# Fitting a minibinder to a nonpolar surface on FliK

A surface rich in leucine, valine, alanine and proline offers a binder plenty of hydrocarbon to bury, but few polar groups to set its orientation. That is the problem at this site on the flagellar hook-length control protein FliK from Micrococcales.

The target sequence, which may be one domain of the protein: MSAVRTEMSLAETLNELGLLGGRTLPRFVTSVGGAGDELEVVADARAVKNLPGPLKLATRLVPAVRSRLRVESFDGGVAVLAVDASAGGLPAHKLLGLAKHRIESVLAAKGLPAGSVQIRPDARIALDVQRLLAARHPGTVVQGMSFTDGRVAVDTAA

The starting minibinder, 63 residues long: DPEIDTFDFDRFARAPGSREFARNFLEIAMLMGGDPEATADFIRDAIRYWRRLEAEREAAASQ

This is the structural model for those sequences.
Amino acid sequence: MSAVRTEMSLAETLNELGLLGGRTLPRFVTSVGGAGDELEVVADARAVKNLPGPLKLATRLVPAVRSRLRVESFDGGVAVLAVDASAGGLPAHKLLGLAKHRIESVLAAKGLPAGSVQIRPDARIALDVQRLLAARHPGTVVQGMSFTDGRVAVDTAA
Amino acid sequence: DPEIDTFDFDRFARAPGSREFARNFLEIAMLMGGDPEATADFIRDAIRYWRRLEAEREAAASQ
């Protein structure tokens, strides 16, 4: 039995994992790109809906946000994603830690399996790719996941 | 919400490090997908964290 490598956009990948519900990326995402093993997501902060007034004003200070991601490891169906926090003395891992339970609670309310997306302390996100794919692709074994020049590569075996 | 409603954004915008704090904050707030309760809780935590950083900076400058 041989592995099959499938390259998909970020939106296609998220739909296969059940994280977008068949939708496109949110309108505030303006580009998905990257080089090599880094995925780069650019968002227009001014297009984020439903922000409270003080945070809407903050978008004047930072009109565009750029996030870089890489797959740090893949083992046992679980991809550990590293978020490259920007420098400047205010590391994203501290803010992400503050948001952890809230993000996990929102995902649980959407019906995702418990623990399938976990926020870790050092700006890492553990994504149980095998478990998320099981409902849509029974019998498929996920052998790997990586980023390749702005796309997502997934290795599977039936 | 009194913590959000009393936050002095003009002072924040002029302070050192505010641009990078706002960038990191906005990146993470987007992960909450528009859930108003989770977003409000995170905003309060972020405001408290910023005030702690501000106080630490001011204490260091007084040495």

All structures and binding outcomes here are computed, and none is measured in a laboratory. Each candidate makes one or more swaps in the working design, the best so far, and is compared with it. Residues belong to the binder unless marked as FliK's or the target's.

## Helices 3 and 4

I28, in helix 3, rests against target L95 and L96. What does I28->G do?

Prediction: The calculation disfavors the swap and finds no reliable placement for the binder. Glycine removes the nonpolar side chain and tends to loosen helices, and either effect could be responsible.

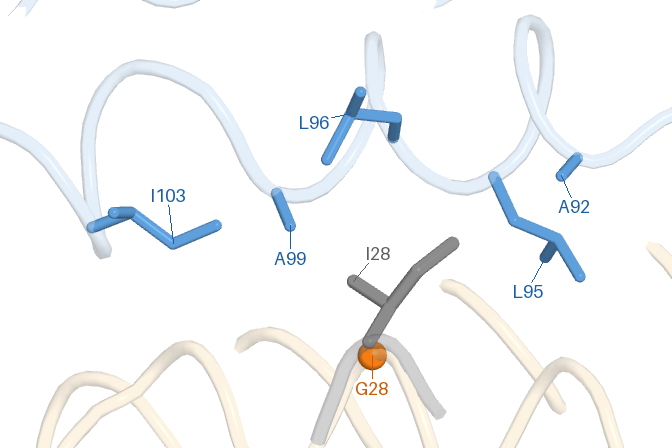
I28->G is laid onto the earlier pose near target L95 and L96, with the old side chain gray, the new residue orange and target residues blue. Only one of the repeated predictions is pictured each time, with dashes for its possible hydrogen bonds; only those that persist from model to model count as bonds in the text.

A22, also in helix 3, only grazes target L61 and V62. How does A22->E fare?

Prediction: Modelled binding is greatly reduced, and the binder's position becomes uncertain. Glutamate probably pushes both bulk and charge against a nonpolar patch, so a light contact need not mean spare room.

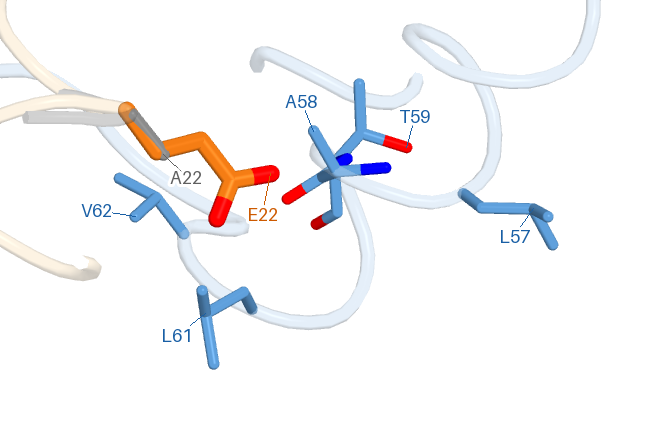
A22->E is overlaid on the earlier pose beside target A58, L61 and V62.

A40, in helix 4, makes no consistent contact with FliK. Does A40->R matter?

Prediction: Computed binding is essentially unchanged, and alanine stays. Arginine finds no lasting partner either, presumably leaving its charge in water.

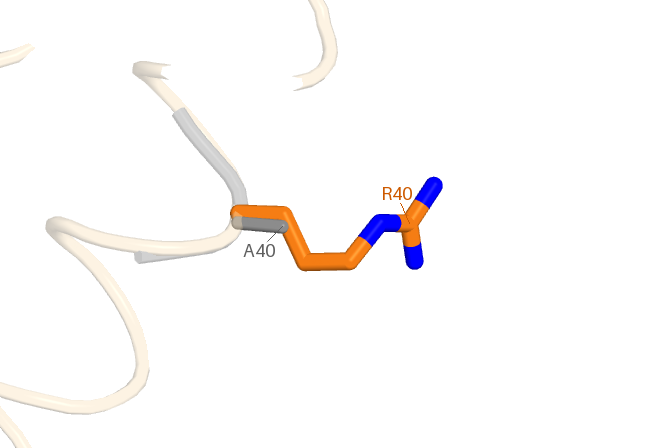
A40->R is shown with no target residue close enough to draw.

In helix 3, E20 brushes target G89, while I28 meets target L95 and L96. What follows from E20->R with I28->W?

Prediction: The pair is expected to destabilize the complex, and no dependable arrangement emerges. Tryptophan may be too large where glycine is too small, though the charge reversal could also contribute.

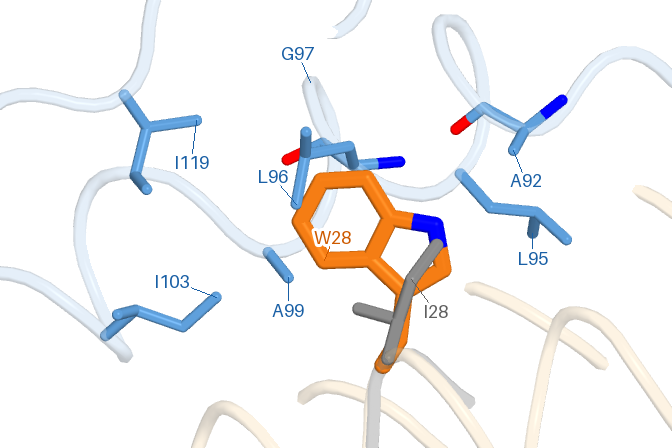
I28->W is superimposed on the earlier pose among target L95, L96, A99 and I103.

F42, in helix 4, lies against target L95 and A99. What happens with F42->I?

Prediction: Binding is reduced in the model, which cannot place the candidate with confidence. Isoleucine is also nonpolar, but its shorter, branched shape probably cannot cover the same surface as a flat ring.

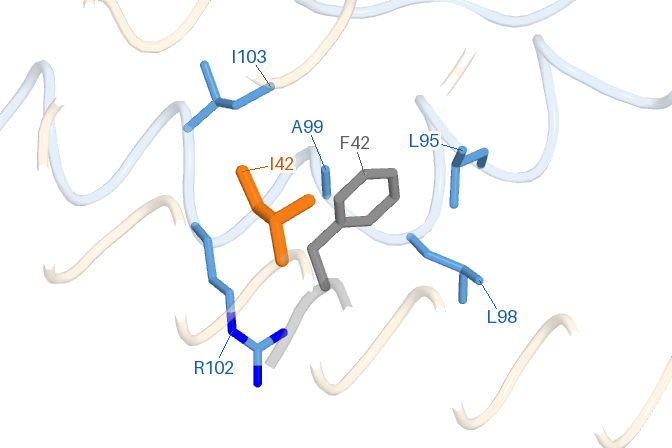
F42->I appears beside target L95, L98 and A99.

## Helix 4 and the surrounding contacts

In helix 4, I43 touches target P52 and L55, and Y49 lies along target K94, L95 and L98. What comes of I43->T with Y49->L?

Prediction: The calculation favors this candidate, which becomes the working design. T43 meets target P52 and P54, L49 keeps the tyrosine's partners, and E27 moves its hydrogen bond from target S67 to target S86. Smaller side chains may seat the helix more comfortably, but neither swap can be credited alone.

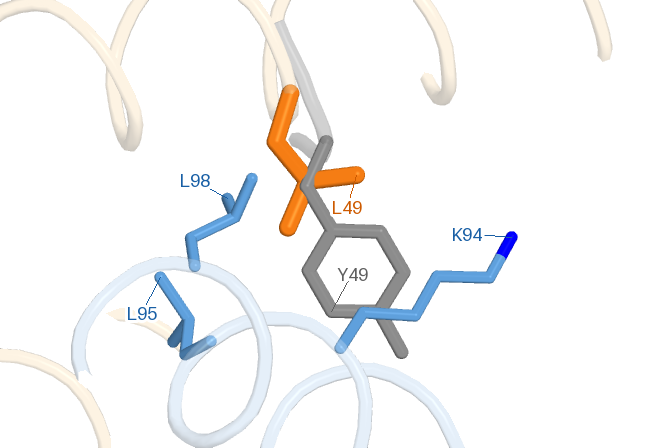
Y49->L is shown against target K94, L95 and L98.

R23, in helix 3, leans on target V62, and T43 on target P52 and P54. How does the complex respond to R23->M with T43->V?

Prediction: It is destabilized in the calculation. M23 reaches target V62 and A87, V43 meets target P52 and L55, and E27 loses its hydrogen bond to target S86. Valine is about threonine's size, so the hydroxyl may matter, but so may the missing arginine.

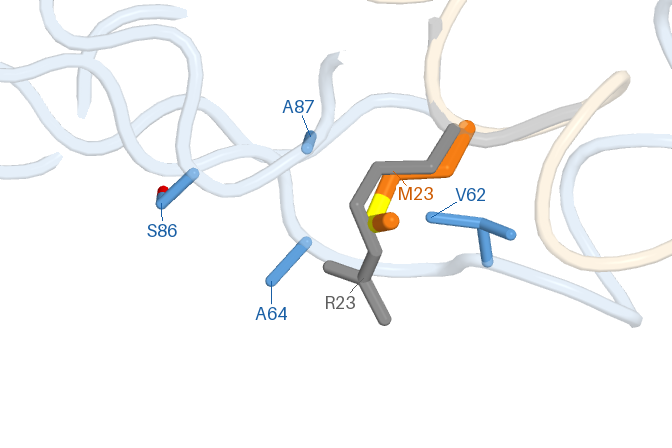
R23->M is drawn near target V62, S86 and A87.

I4, in helix 1, contacts target P52 and P54, while M32, in helix 3, contacts target A99, R102 and I103. What about I4->E with M32->L?

Prediction: Expected binding stays about level, and neither swap is kept. E4 retains target P54, and L32 retains target R102 and I103. Elsewhere, F42 gains target L98, R44 approaches the like charge of target R102, and E27 loses its bond to target S86. These shifts may roughly cancel.

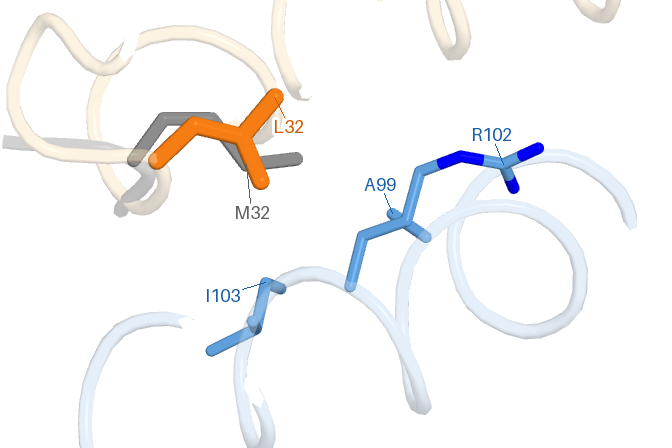
M32->L is seen with target A99, R102 and I103.

R23 sits against target V62, and F42 against target L95 and A99. What is the effect of R23->L with F42->W?

Prediction: The model disfavors the pair and leaves the docking unresolved. The larger ring may crowd FliK's helix, although the loss of R23 is an equally possible cause.

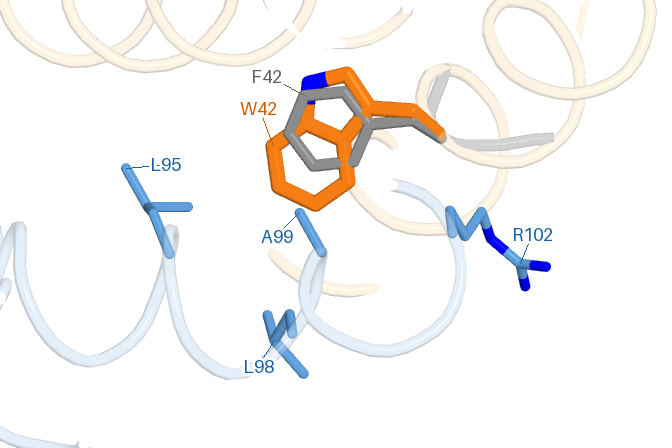
F42->W is displayed near target L95, A99 and R102.

In the working design, A40 now just skims target P52. What does A40->V bring?

Prediction: Computed binding is improved, and V40 is carried forward. Valine also only skims the proline, so the contacts do not explain the gain.

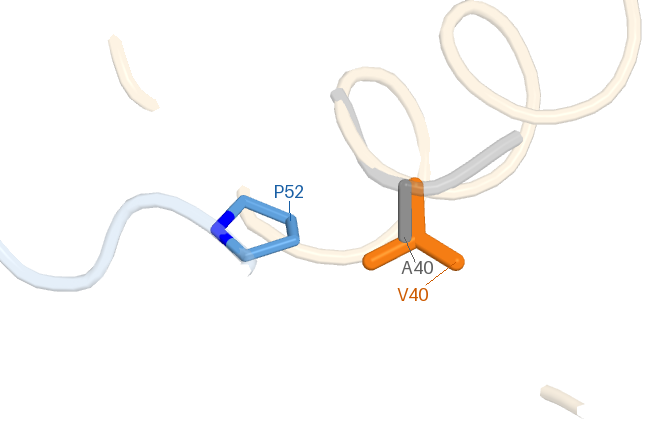
A40->V is shown next to target P52.

E20 now lightly touches target A87, and L49 lies along target K94, L95 and L98. How do E20->A and L49->K fare together?

Prediction: They are strongly disfavored by the calculation, with no trustworthy bound arrangement. Lysine would put a positive charge beside target K94 and the neighboring leucines, a plausible penalty that cannot be separated from the swap at position 20.

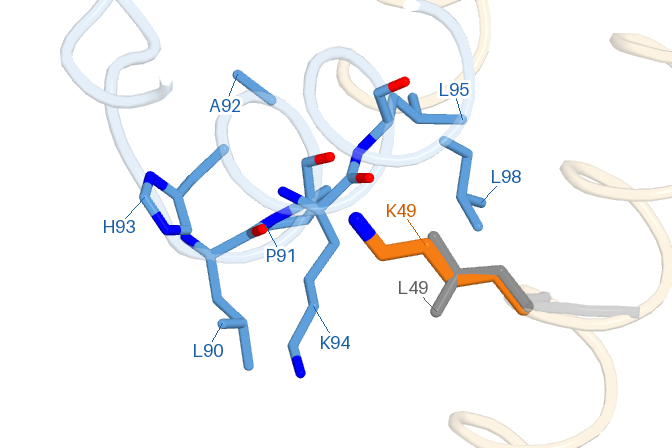
L49->K is laid onto the earlier pose by target K94, L95 and L98.

## Around FliK's R102 and V65

D41, in helix 4, forms a salt bridge with target R102. Does D41->E change anything?

Prediction: Modelled binding is about the same, so D41 stays. Glutamate preserves the contact and the salt bridge, probably because the flexible arginine accommodates its extra length.

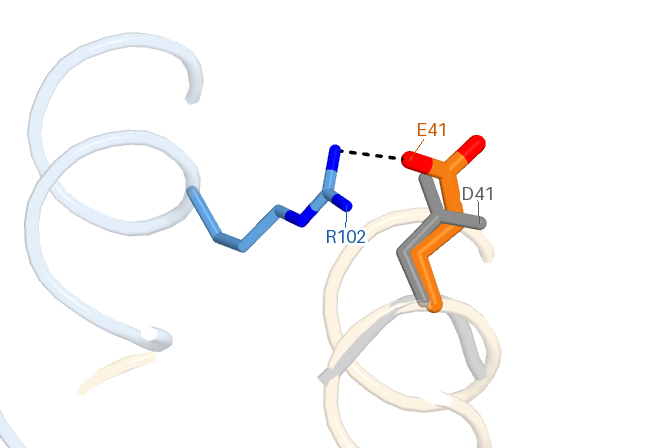
D41->E is drawn with target R102.

M32 now nestles against target A99 and I103. What happens with M32->R?

Prediction: The swap is expected to destabilize the complex severely, and the binder has no clear placement. Leucine is tolerated here in a paired swap, which suggests that the trouble is a long, positively charged side chain on a nonpolar patch near target R102.

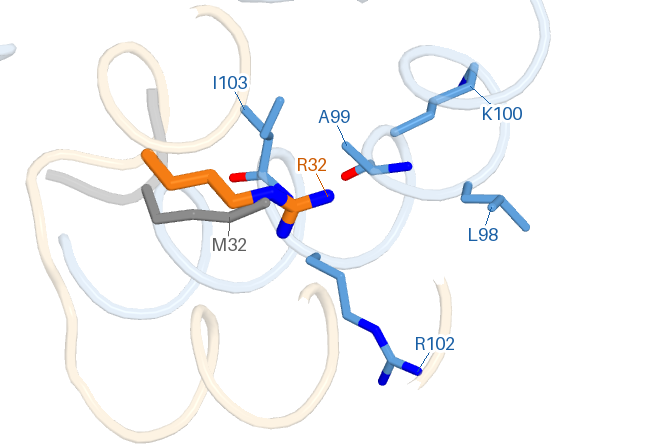
M32->R is overlaid on the earlier pose near target A99, R102 and I103.

E27, in helix 3, lies across V65 on a strand of FliK. How does E27->D compare?

Prediction: Calculated binding is reduced. D27 keeps target V65 and hydrogen-bonds to target S67, and F25 gains target L51, but L26 loses target A45 and A58. The shorter side chain may shift the helix, gaining a hydrogen bond at the cost of neighboring packing.

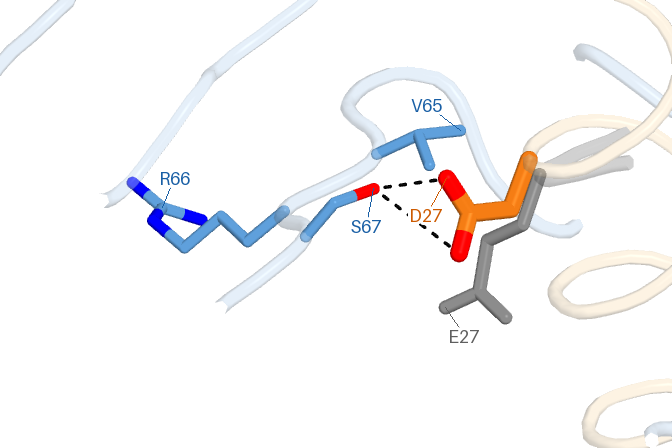
E27->D appears alongside target V65, R66 and S67.

## Where helices 3 and 4 meet FliK's leucines and strands

F42 still covers target L95 and A99. What does a flexible side chain do there, in F42->M?

Prediction: Modelled binding is sharply reduced, and the bound geometry is uncertain. As with isoleucine, nonpolar character seems insufficient without phenylalanine's broad, rigid shape.

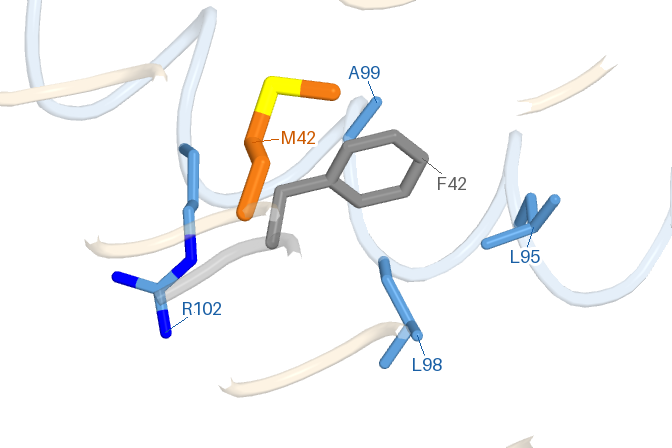
F42->M is shown among target L95, L98, A99 and R102.

T43 currently rests on target L55. What follows from T43->D?

Prediction: The calculation disfavors it. D43 touches target P52 instead, while F21 loses target P91, L26 loses target A45 and M32 loses target A99. A charge in these nonpolar surroundings probably disturbs the seating of the whole binder.

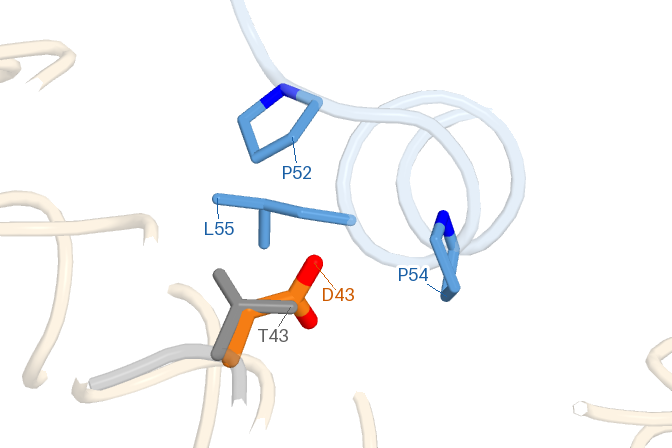
T43->D is pictured beside target P52, P54 and L55.

M30, in helix 3, fits against target F28, A45 and V48, and F42 against target L95 and A99. What comes of M30->Y with F42->V?

Prediction: The complex is computed to be less stable. Y30 contacts target F28, A43, A45 and V65 and hydrogen-bonds to the backbone of target A45. V42 touches only target R102. F25, L26 and T43 gain contacts, but L26 loses target A45, L31 loses target I103 and M32 loses target A99. The other swaps at position 42 make valine a suspect, leaving tyrosine's own effect unknown.

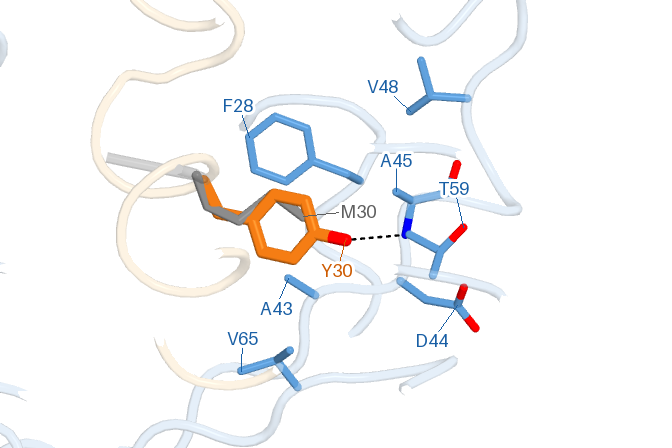
M30->Y is drawn among target F28, A43, A45, V48 and V65.

F25, in helix 3, presses on target L55. How does F25->S fare?

Prediction: Computed binding is greatly improved, and S25 joins the working design. Serine only brushes target L55 and L95, but L26 trades target A45 for target L55, E27 hydrogen-bonds to target S67, and T43 gains target P54. The bulky ring may have been keeping its neighbors from a better fit.

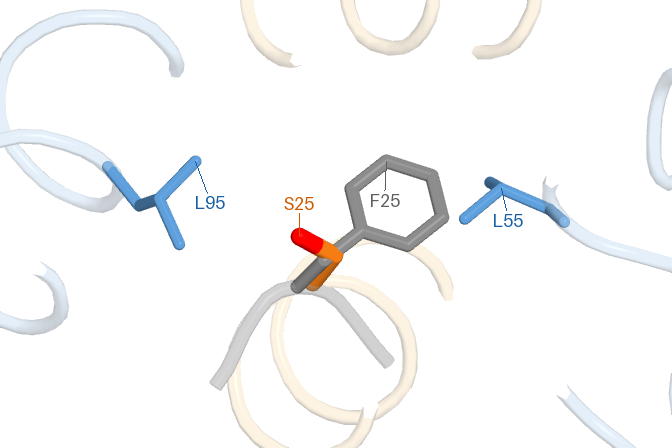
F25->S is seen near target L55 and L95.

E27 now contacts target V65 and bonds to target S67, while V40 rests on target P52. What do E27->I and V40->R do together?

Prediction: The calculation has no real preference, and the working design stands. I27 keeps target V65 without the hydrogen bond, and R40 only grazes target P52. That bond thus looks dispensable, unless the swaps offset each other.

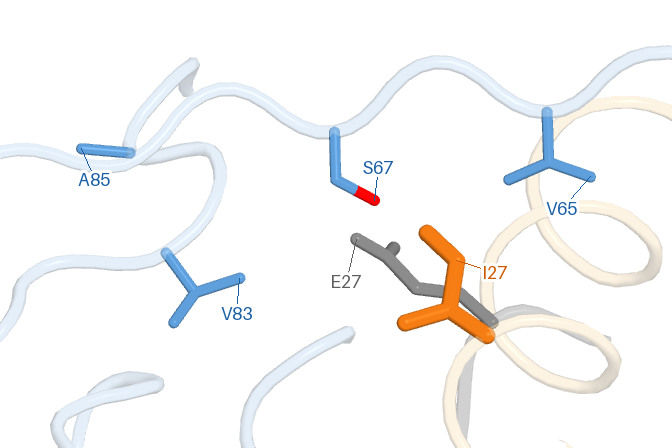
E27->I is shown with target V65, S67, V83 and A85.

## The whole interface

The best design of the series carries F25->S, A40->V, I43->T and Y49->L. Its predicted binding is much improved over the start, and its interface is modelled with confidence.

Its sequence: DPEIDTFDFDRFARAPGSREFARNSLEIAMLMGGDPEATVDFTRDAIRLWRRLEAEREAAASQ

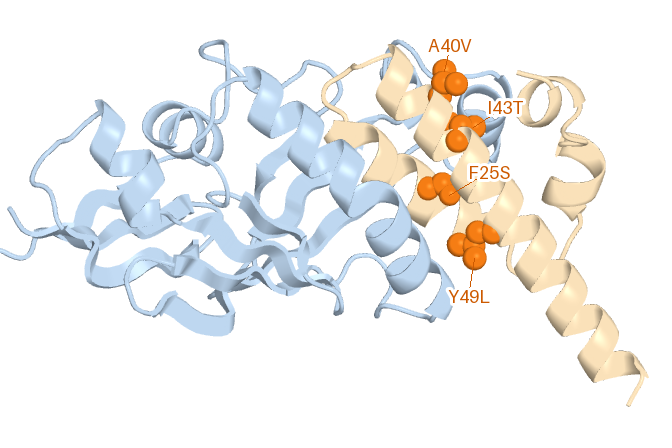
The whole final complex shows FliK in pale blue and the binder in pale orange, with side chains that differ from the start as orange spheres.

The predictions favor a nonpolar face built from helices 3 and 4. Its clearest supports are isoleucine at 28 against target L95 and L96, phenylalanine at 42 against target L95 and A99, and methionine or perhaps leucine at 32 against target I103. L26, M30 and L49 extend that face, although their separate contributions are untested.

Small side chains are favored elsewhere: alanine at 22, serine at 25 and, together with L49, threonine at 43. Either acidic residue at 41 pairs with target R102. Position 27 suits glutamate, and apparently isoleucine, better than aspartate. Valine is favored over alanine at 40, where arginine is also tolerated.

The calculations argue against glutamate at 22, arginine at 32, aspartate at 43 and probably lysine at 49, all of which bring charge to nonpolar surfaces. They also disfavor stripping the side chain from 28, replacing the ring at 42, or keeping the same ring at 25.